# Antibody recognition of a DUF86 domain-containing protein

The target, a DUF86 domain-containing protein from Lactobacillales: MRSQSLETDIAYLKDMVLYLDKAVAVLDKARRYNLPLDDDMVVDSIAMNLGQVGEQLSLGKLSEEVKQKYSDRINWVQIKGFRNFIYHNYSNLNFKIVEGILKESVPKTKESLYSIIRELEGEL

The starting antibody Fv: VH: QVQLVQSGAEVKKPGASVKVSCKAFGYNFFDSVVHWVRQAPGQGLEWVGWIVVVFDLTNYAQKFQGRVTMTRDTSISTAYMELSRLRSDDTAVYYCARYNFRTNSLDIWGQGTMVTVSS VL: DIQMTQSPSSVSASVGDRVTIACRASESVKNLLNWYQQRPGKAPQLLIYAASKLKSGVPSRFSGSGSGTDFTLTINSLQPEDFATYYCQQDYGNPVTFGGGTKLEIK

Predicted complex (target, then binder):
Amino acid sequence: MRSQSLETDIAYLKDMVLYLDKAVAVLDKARRYNLPLDDDMVVDSIAMNLGQVGEQLSLGKLSEEVKQKYSDRINWVQIKGFRNFIYHNYSNLNFKIVEGILKESVPKTKESLYSIIRELEGEL
Amino acid sequence: QVQLVQSGAEVKKPGASVKVSCKAFGYNFFDSVVHWVRQAPGQGLEWVGWIVVVFDLTNYAQKFQGRVTMTRDTSISTAYMELSRLRSDDTAVYYCARYNFRTNSLDIWGQGTMVTVSS
Amino acid sequence: DIQMTQSPSSVSASVGDRVTIACRASESVKNLLNWYQQRPGKAPQLLIYAASKLKSGVPSRFSGSGSGTDFTLTINSLQPEDFATYYCQQDYGNPVTFGGGTKLEIK
């Protein structure tokens, strides 16, 4: 059985960081242009980007080897669960919950992802 | 049947802590949000906070900040609220309630847990 | 915080009466305004959401109206089981806040 390459796994992890950054950037842009933060387009764009973070954990993307190796640093079930949370609650997602996620959960998740990426890049 | 079942009544002394449990039945707890609301005897409803179960993400009313901790155990579909440094004006019935995203409302409530703080 | 002011704080009425309860928000909550009924010794129960939509199973004698800052709950033709305390609650802002309640008593 061939292992998925480290480069491919690193790319999925970097995609997760990219989508987290894009979600924050939508909020920042809405503030800079004085858009209502509870605007449906603003909230939906943030939610779509946050959902894409969990999509990188789908079958055939980030390897099970990396998920198992780093399960003590990041809760992969929680991250995948966020995708399900967004999709199950999509139609009425509340901005105050989204804002809480961006303010509290995103920075912690990015820190963990960068730590993992640095270690994997060192193994190249 | 969708329901929330809370732990039994508690009697505590000032300065102690209390931890109230709220077990969910009949719906997907992992993808849910739970609110905690209290009601002092003869008084109205007072929001304590909420927890987004999947992210263990909490938000507390300012008056409880630093004294309340909301947690959950997804393996048993149970939410918890712990209130520390209890004082007599914390005597209240504490309710958990499910947040329904389709209605943006608290549509299912637990039966309530009476917490009595007396010296 | 968004303050929710209910009036009256109590009302006495007879079976068959029409009762109107007001709820005012200190700033717009759009239509994110809910009404709860609490019978003595019981947990609150959702009655109306989104200002005017009845929860499934709620009798049609209950109605809600309003948007923005001014909201009303109306009970047409009161029944014995309607004697309870009613709370409004906004879900627009953070924190979530409740009105002070309106106790509906039998005359």
């Amino acid at each position: 059985m061939r292992s998925q390459s480290l480069e491919t796994d690193i790319a999925y992890l970097k995609d997760m960081v990219l989508y987290l950054d894009k979600a924050v950037a939508v909020l920042d842009k809405a503030r800079r242009y004085n858009l209502p933060l509870d605007d449906d387009m603003v909230v939906d764009s943030i939610a779509m980007n946050l959902g894409q973070v969990g999509e990188q954990l789908s079958l055939g993307k980030l390897s099970e080897e990396v998920k198992q190796k780093y399960s003590d640093r990041i809760n992969w079930v929680q991250i995948k669960g966020f995708r399900n949370f967004i999709y199950h609650n999509y139609s009425n997602l509340n901005f105050k919950i989204v804002e809480g996620i961006l303010k509290e959960s995103v920075p912690k998740t990015k820190e963990s992802l960068y730590s993992i990426i640095r270690e994997l890049e060192g193994e190249l | 049947q969708v329901q929330l079942v809370q732990s039994g009544a508690e009697v505590k002394k000032p300065g102690a802590s209390v931890k109230v449990s709220c077990k969910a039945f009949g719906y997907n707890f992992f993808d849910s949000v739970v609110h905690w609301v209290r009601q002092a005897p003869g008084q109205g409803l007072e929001w304590v906070g909420w927890i987004v179960v999947v992210f263990d993400l909490t938000n507390y009313a300012q008056k409880f900040q630093g004294r309340v901790t909301m947690t959950r155990d997804t393996s048993i579909s149970t939410a918890y609220m712990e209130l520390s440094r209890l004082r007599s004006d914390d005597t209240a019935v504490y309710y958990c309630a499910r947040y329904n995203f389709r209605t943006n409302s608290l549509d299912i409530w637990g039966q309530g847990t009476m917490v009595t703080v007396s010296s | 915080d968004i303050q929710m002011t209910q009036s009256p704080s109590s009302v006495s009425a007879s079976v068959g009466d029409r009762v109107t309860i007001a709820c005012r928000a200190s700033e717009s909550v759009k239509n994110l305004l809910n009404w709860y009924q609490q019978r003595p010794g019981k947990a609150p129960q959702l009655l109306i959401y989104a200002a005017s939509k009845l929860k499934s199973g709620v009798p049609s004698r209950f109605s809600g109206s309003g948007s923005g800052t001014d909201f009303t709950l109306t009970i047409n033709s009161l029944q014995p089981e309607d004697f309870a305390t009613y709370y409004c609650q906004q879900d627009y802002g953070n924190p979530v806040t409740f009105g002070g309640g309106t106790k509906l008593e039998i005359k």

The site was largely helical, with hydrophobic target residues F82, F85, I97 and I101 accompanied by polar N92, N94, K96 and D38. The heavy chain (HC) covered the hydrophobic group and reached N92, while the light chain (LC) formed salt bridges with D38 and K96.

Antibody residues carry an HC or LC prefix, and numbering is sequential along each chain. All structures were computer models, and the effects on binding were predicted from them rather than measured.

## 1. HC D31S

HC D31S made the modelled interaction much weaker. In the parent, this CDR-H1 aspartate lay against target H88 and hydrogen-bonded to it. The variant could not be placed reliably, but a shorter, uncharged serine may have been unable to maintain that contact.

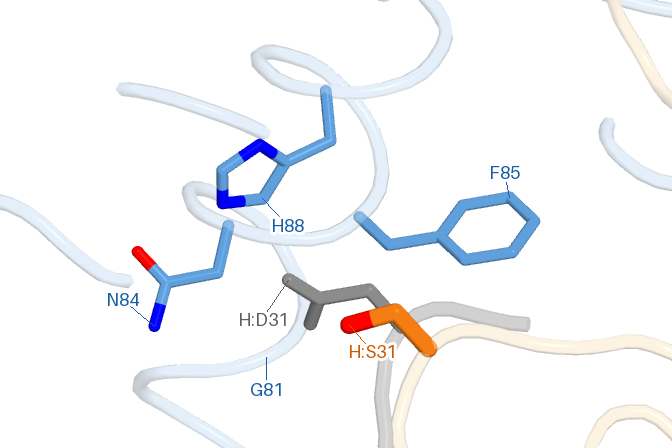
HC D31S is shown with the old side chain gray, the new one orange, and target G81, N84, F85 and H88 blue. Only one of the repeated predictions is pictured each time, with dashes for its possible hydrogen bonds; only those that persist from model to model count as bonds in the text.

## 2. HC F55H

With HC F55H, the antibody was predicted to bind far worse. The CDR-H2 phenylalanine had packed against target Q78, F82 and I101, its backbone hydrogen-bonding to Q78. No dependable pose emerged for histidine, whose smaller, more polar ring probably suited this hydrophobic surface poorly.

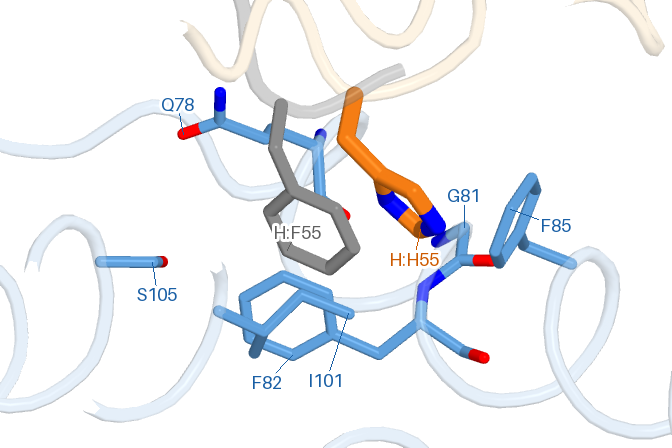
HC F55H appears among target Q78, F82, F85 and I101.

## 3. HC F55R + HC L57Y

Combining HC F55R + HC L57Y greatly weakened the modelled interaction. These changes replaced the same phenylalanine and a CDR-H2 leucine resting on target G100, I101 and E104. A charge beside target F82 and I101 could have been costly, but the new geometry was uncertain, and neither change was tested alone.

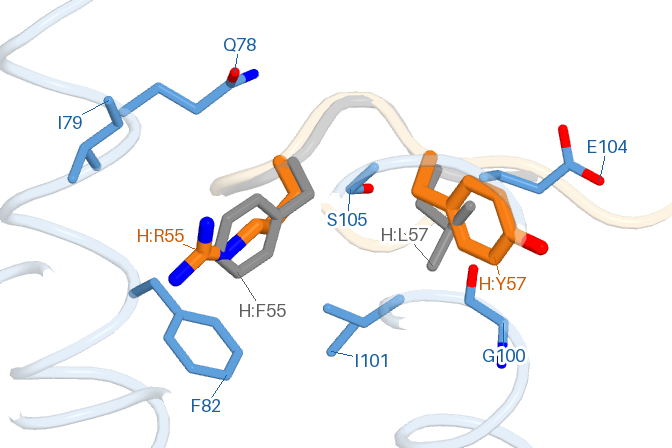
HC F55R + HC L57Y is laid onto the parent's pose near target Q78, F82, G100, I101 and E104.

## 4. HC V33T

The HC V33T variant was predicted to bind worse. In CDR-H1, valine had contacted target F85. Threonine has nearly the same shape but substitutes a hydroxyl for a methyl group, suggesting that polarity was unwelcome beside the ring. Its own contacts could not be established.

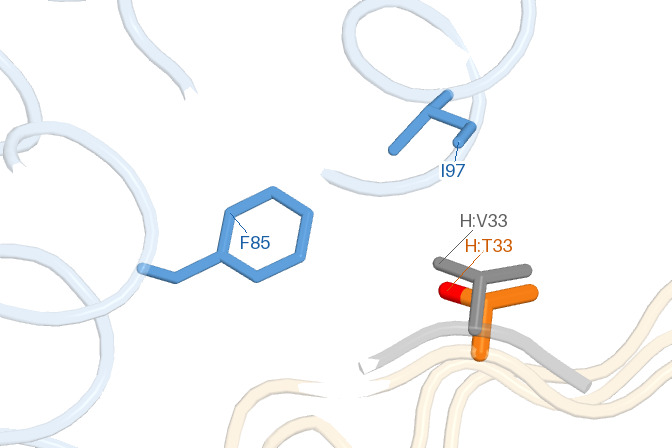
HC V33T is drawn beside target F85 and I97.

## 5. HC R102F

HC R102F weakened the modelled interaction. The CDR-H3 arginine had hydrogen-bonded to target N92 through its backbone, which phenylalanine could in principle also do. With no trustworthy structure for the variant, the contacts left the loss unexplained.

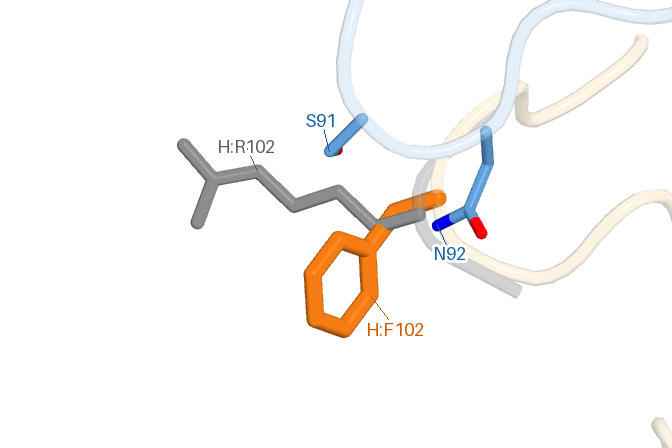
HC R102F is shown with target S91 and N92.

## 6. HC F55L

Predicted binding worsened with HC F55L. Leucine preserved the backbone hydrogen bond to target Q78 and the contacts with F82 and I101, but no longer packed against Q78. Elsewhere, HC R102 lost its bond to target N92. Hydrophobicity alone seemed insufficient here, and the breadth of the phenyl ring probably mattered too.

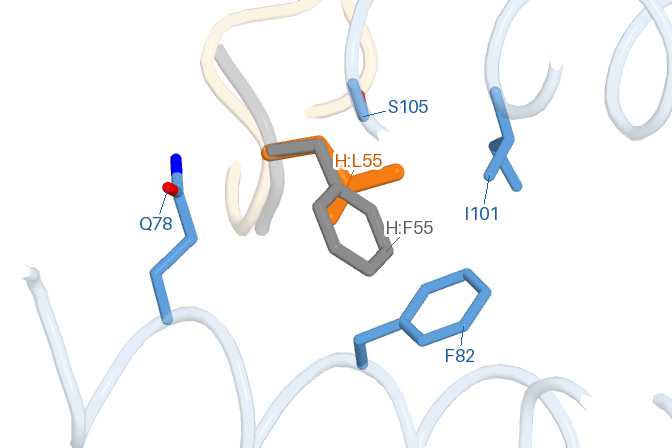
HC F55L appears with target Q78, F82, I101 and S105.

## 7. HC V52S

HC V52S left the modelled interaction far weaker. This CDR-H2 valine had touched both F85 and I97 of the target. Small, polar serine would be expected to cover them poorly, although the variant's placement was too uncertain to confirm this.

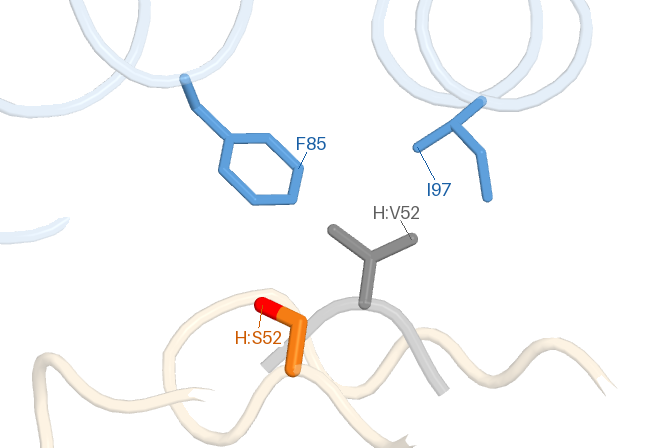
HC V52S is drawn near target F85 and I97.

## 8. LC K30R + LC N94Q

LC K30R + LC N94Q left predicted binding essentially unchanged. In CDR-L1, arginine reproduced lysine's salt bridge to target D38, and in CDR-L3, glutamine lay against target K96 as asparagine had. Both changes conserved the local chemistry, and the starting design remained the parent.

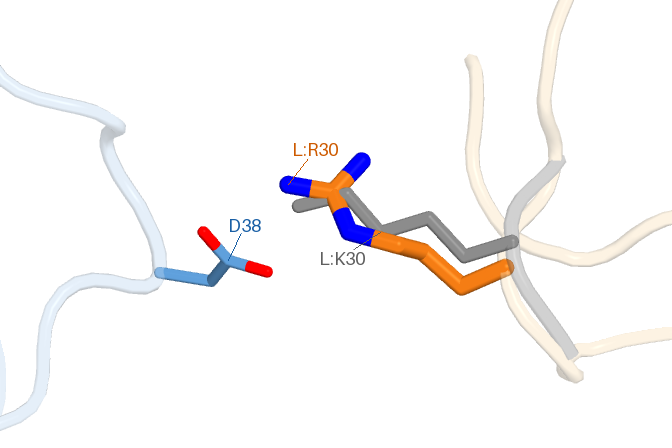
LC K30R is shown beside target D38.

## 9. HC W50Y

HC W50Y made the modelled interaction much stronger. Tryptophan at this CDR-H2 position had packed against target I97, whereas tyrosine engaged both K96 and I97. The smaller ring may have fitted more comfortably, since a lysine's hydrocarbon stem also offers a packing surface. This variant became the parent.

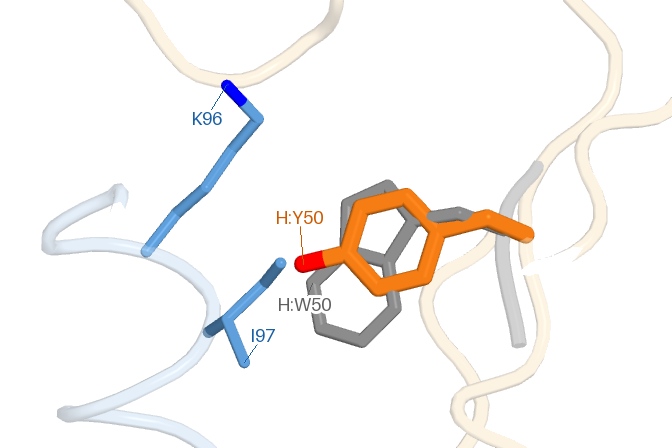
HC W50Y appears with target K96 and I97.

## 10. HC F30I

With HC F30I, the antibody was predicted to bind better, and the change was retained. The CDR-H1 phenylalanine had rested on target V77, which isoleucine only grazed. Neighbouring HC D31 gained a backbone hydrogen bond to target N89, while HC V52 lost contact with target I97. The benefit may therefore have come from the way the loop settled around a smaller side chain.

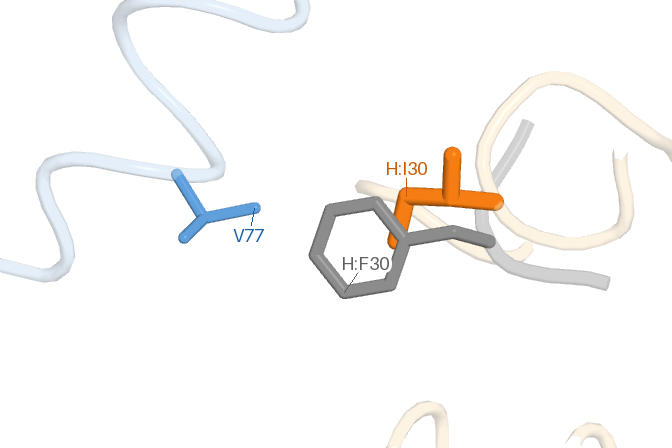
HC F30I is drawn beside target V77.

## 11. HC R102Q

The modelled interaction held roughly steady with HC R102Q, which was not adopted. Arginine's backbone bond to target N92 gave way to glancing contacts with H88 and N92. Together with the phenylalanine result, this suggested that the charge was dispensable and that a flexible, polar side chain was better tolerated than an aromatic one.

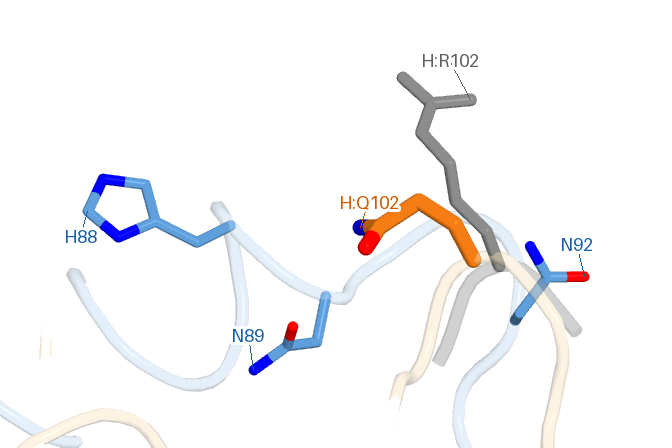
HC R102Q is shown near target H88, N89 and N92.

## 12. HC L57N + HC F101Q

HC L57N + HC F101Q strengthened the modelled interaction, and both changes entered the parent. Asparagine traded leucine's packing against target G100, I101 and E104 for a hydrogen bond to the G100 backbone. In CDR-H3, glutamine kept phenylalanine's contacts with target F85 and N89, but lost the I97 contact and the backbone bond to N92.

Meanwhile, HC F55 reached target I86, and HC D31 lost its bond to target N89. The new hydrogen bond and adjusted packing may have outweighed the losses, but neither change could be credited separately.

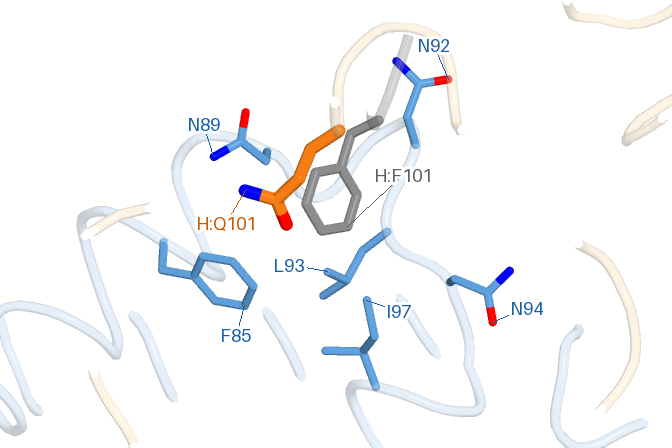
HC F101Q appears among target F85, N89, N92 and I97.

## 13. HC N57H

HC N57H was predicted to bind about as well as the parent, so asparagine stayed. Histidine gave up the bond to the target G100 backbone, packed against G100, I101 and E104, and hydrogen-bonded to E104. The two polar side chains apparently offered comparable ways of meeting this part of the helix.

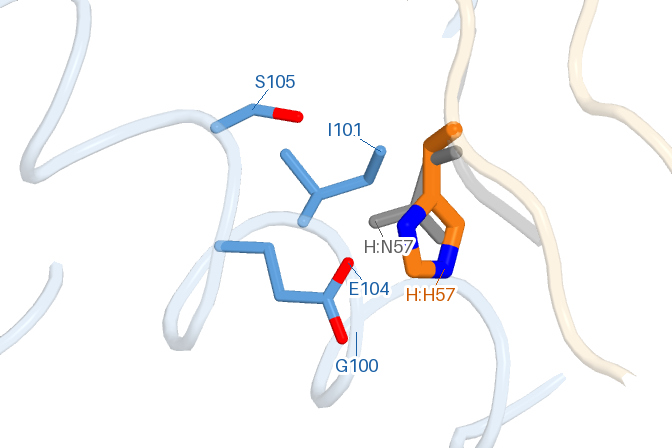
HC N57H is drawn with target G100, I101, E104 and S105.

## 14. HC D31N + HC N104D

Predicted binding became far worse with HC D31N + HC N104D, and the parent was kept. HC residue 31 only brushed target N84 and F85, both before and after. In CDR-H3, asparagine had hydrogen-bonded to the backbone of target N92, while aspartate bonded to that residue in a different way. HC I30 gained packing on target V77, but HC V54 and HC F55 lost theirs on target F85 and I86, respectively.

Aspartate lacks the amide that can donate a hydrogen bond to a backbone carbonyl, which may have shifted the interface. However, removing the charge at HC 31 could also have contributed.

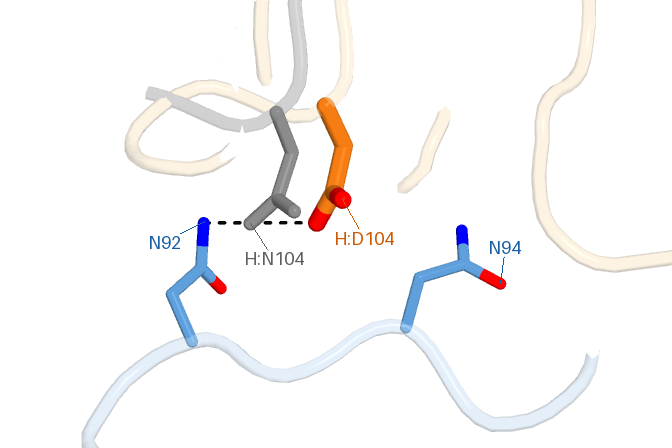
HC N104D is shown beside target N92 and N94.

## The resulting design and what the target favored

The best design carried HC F30I + HC W50Y + HC L57N + HC F101Q. It had a confidently modelled interface and was predicted to bind far better than the start.

Its sequences: VH: QVQLVQSGAEVKKPGASVKVSCKAFGYNFIDSVVHWVRQAPGQGLEWVGYIVVVFDNTNYAQKFQGRVTMTRDTSISTAYMELSRLRSDDTAVYYCARYNQRTNSLDIWGQGTMVTVSS VL: DIQMTQSPSSVSASVGDRVTIACRASESVKNLLNWYQQRPGKAPQLLIYAASKLKSGVPSRFSGSGSGTDFTLTINSLQPEDFATYYCQQDYGNPVTFGGGTKLEIK

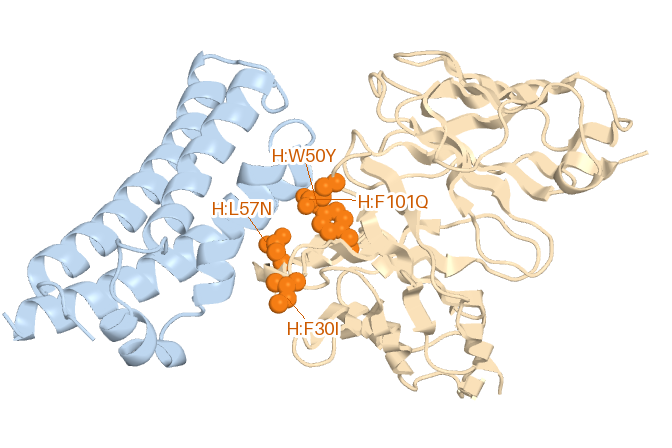
The whole final complex shows the target in pale blue, the antibody in pale orange, and the side chains that differ from the start as orange spheres.

The predictions favored a hydrophobic core, with valines at HC 33, 52 and 54 against target F85, and phenylalanine at HC 55 against F82, I86 and I101. Larger side chains were not always preferred, as tyrosine outperformed tryptophan at HC 50 and isoleucine outperformed phenylalanine at HC 30.

Around this core, the favored designs had polar side chains: asparagine or histidine at HC 57 together with glutamine at HC 101, and asparagine at HC 104 for the target N92 backbone. A positive residue at LC 30 complemented target D38, while LC D91, which was never varied, paired with target K96.

The predictions argued against polar replacements at HC 33, 52 or 55, leucine at HC 55, serine at HC 31, phenylalanine at HC 102, and the combination HC D31N + HC N104D.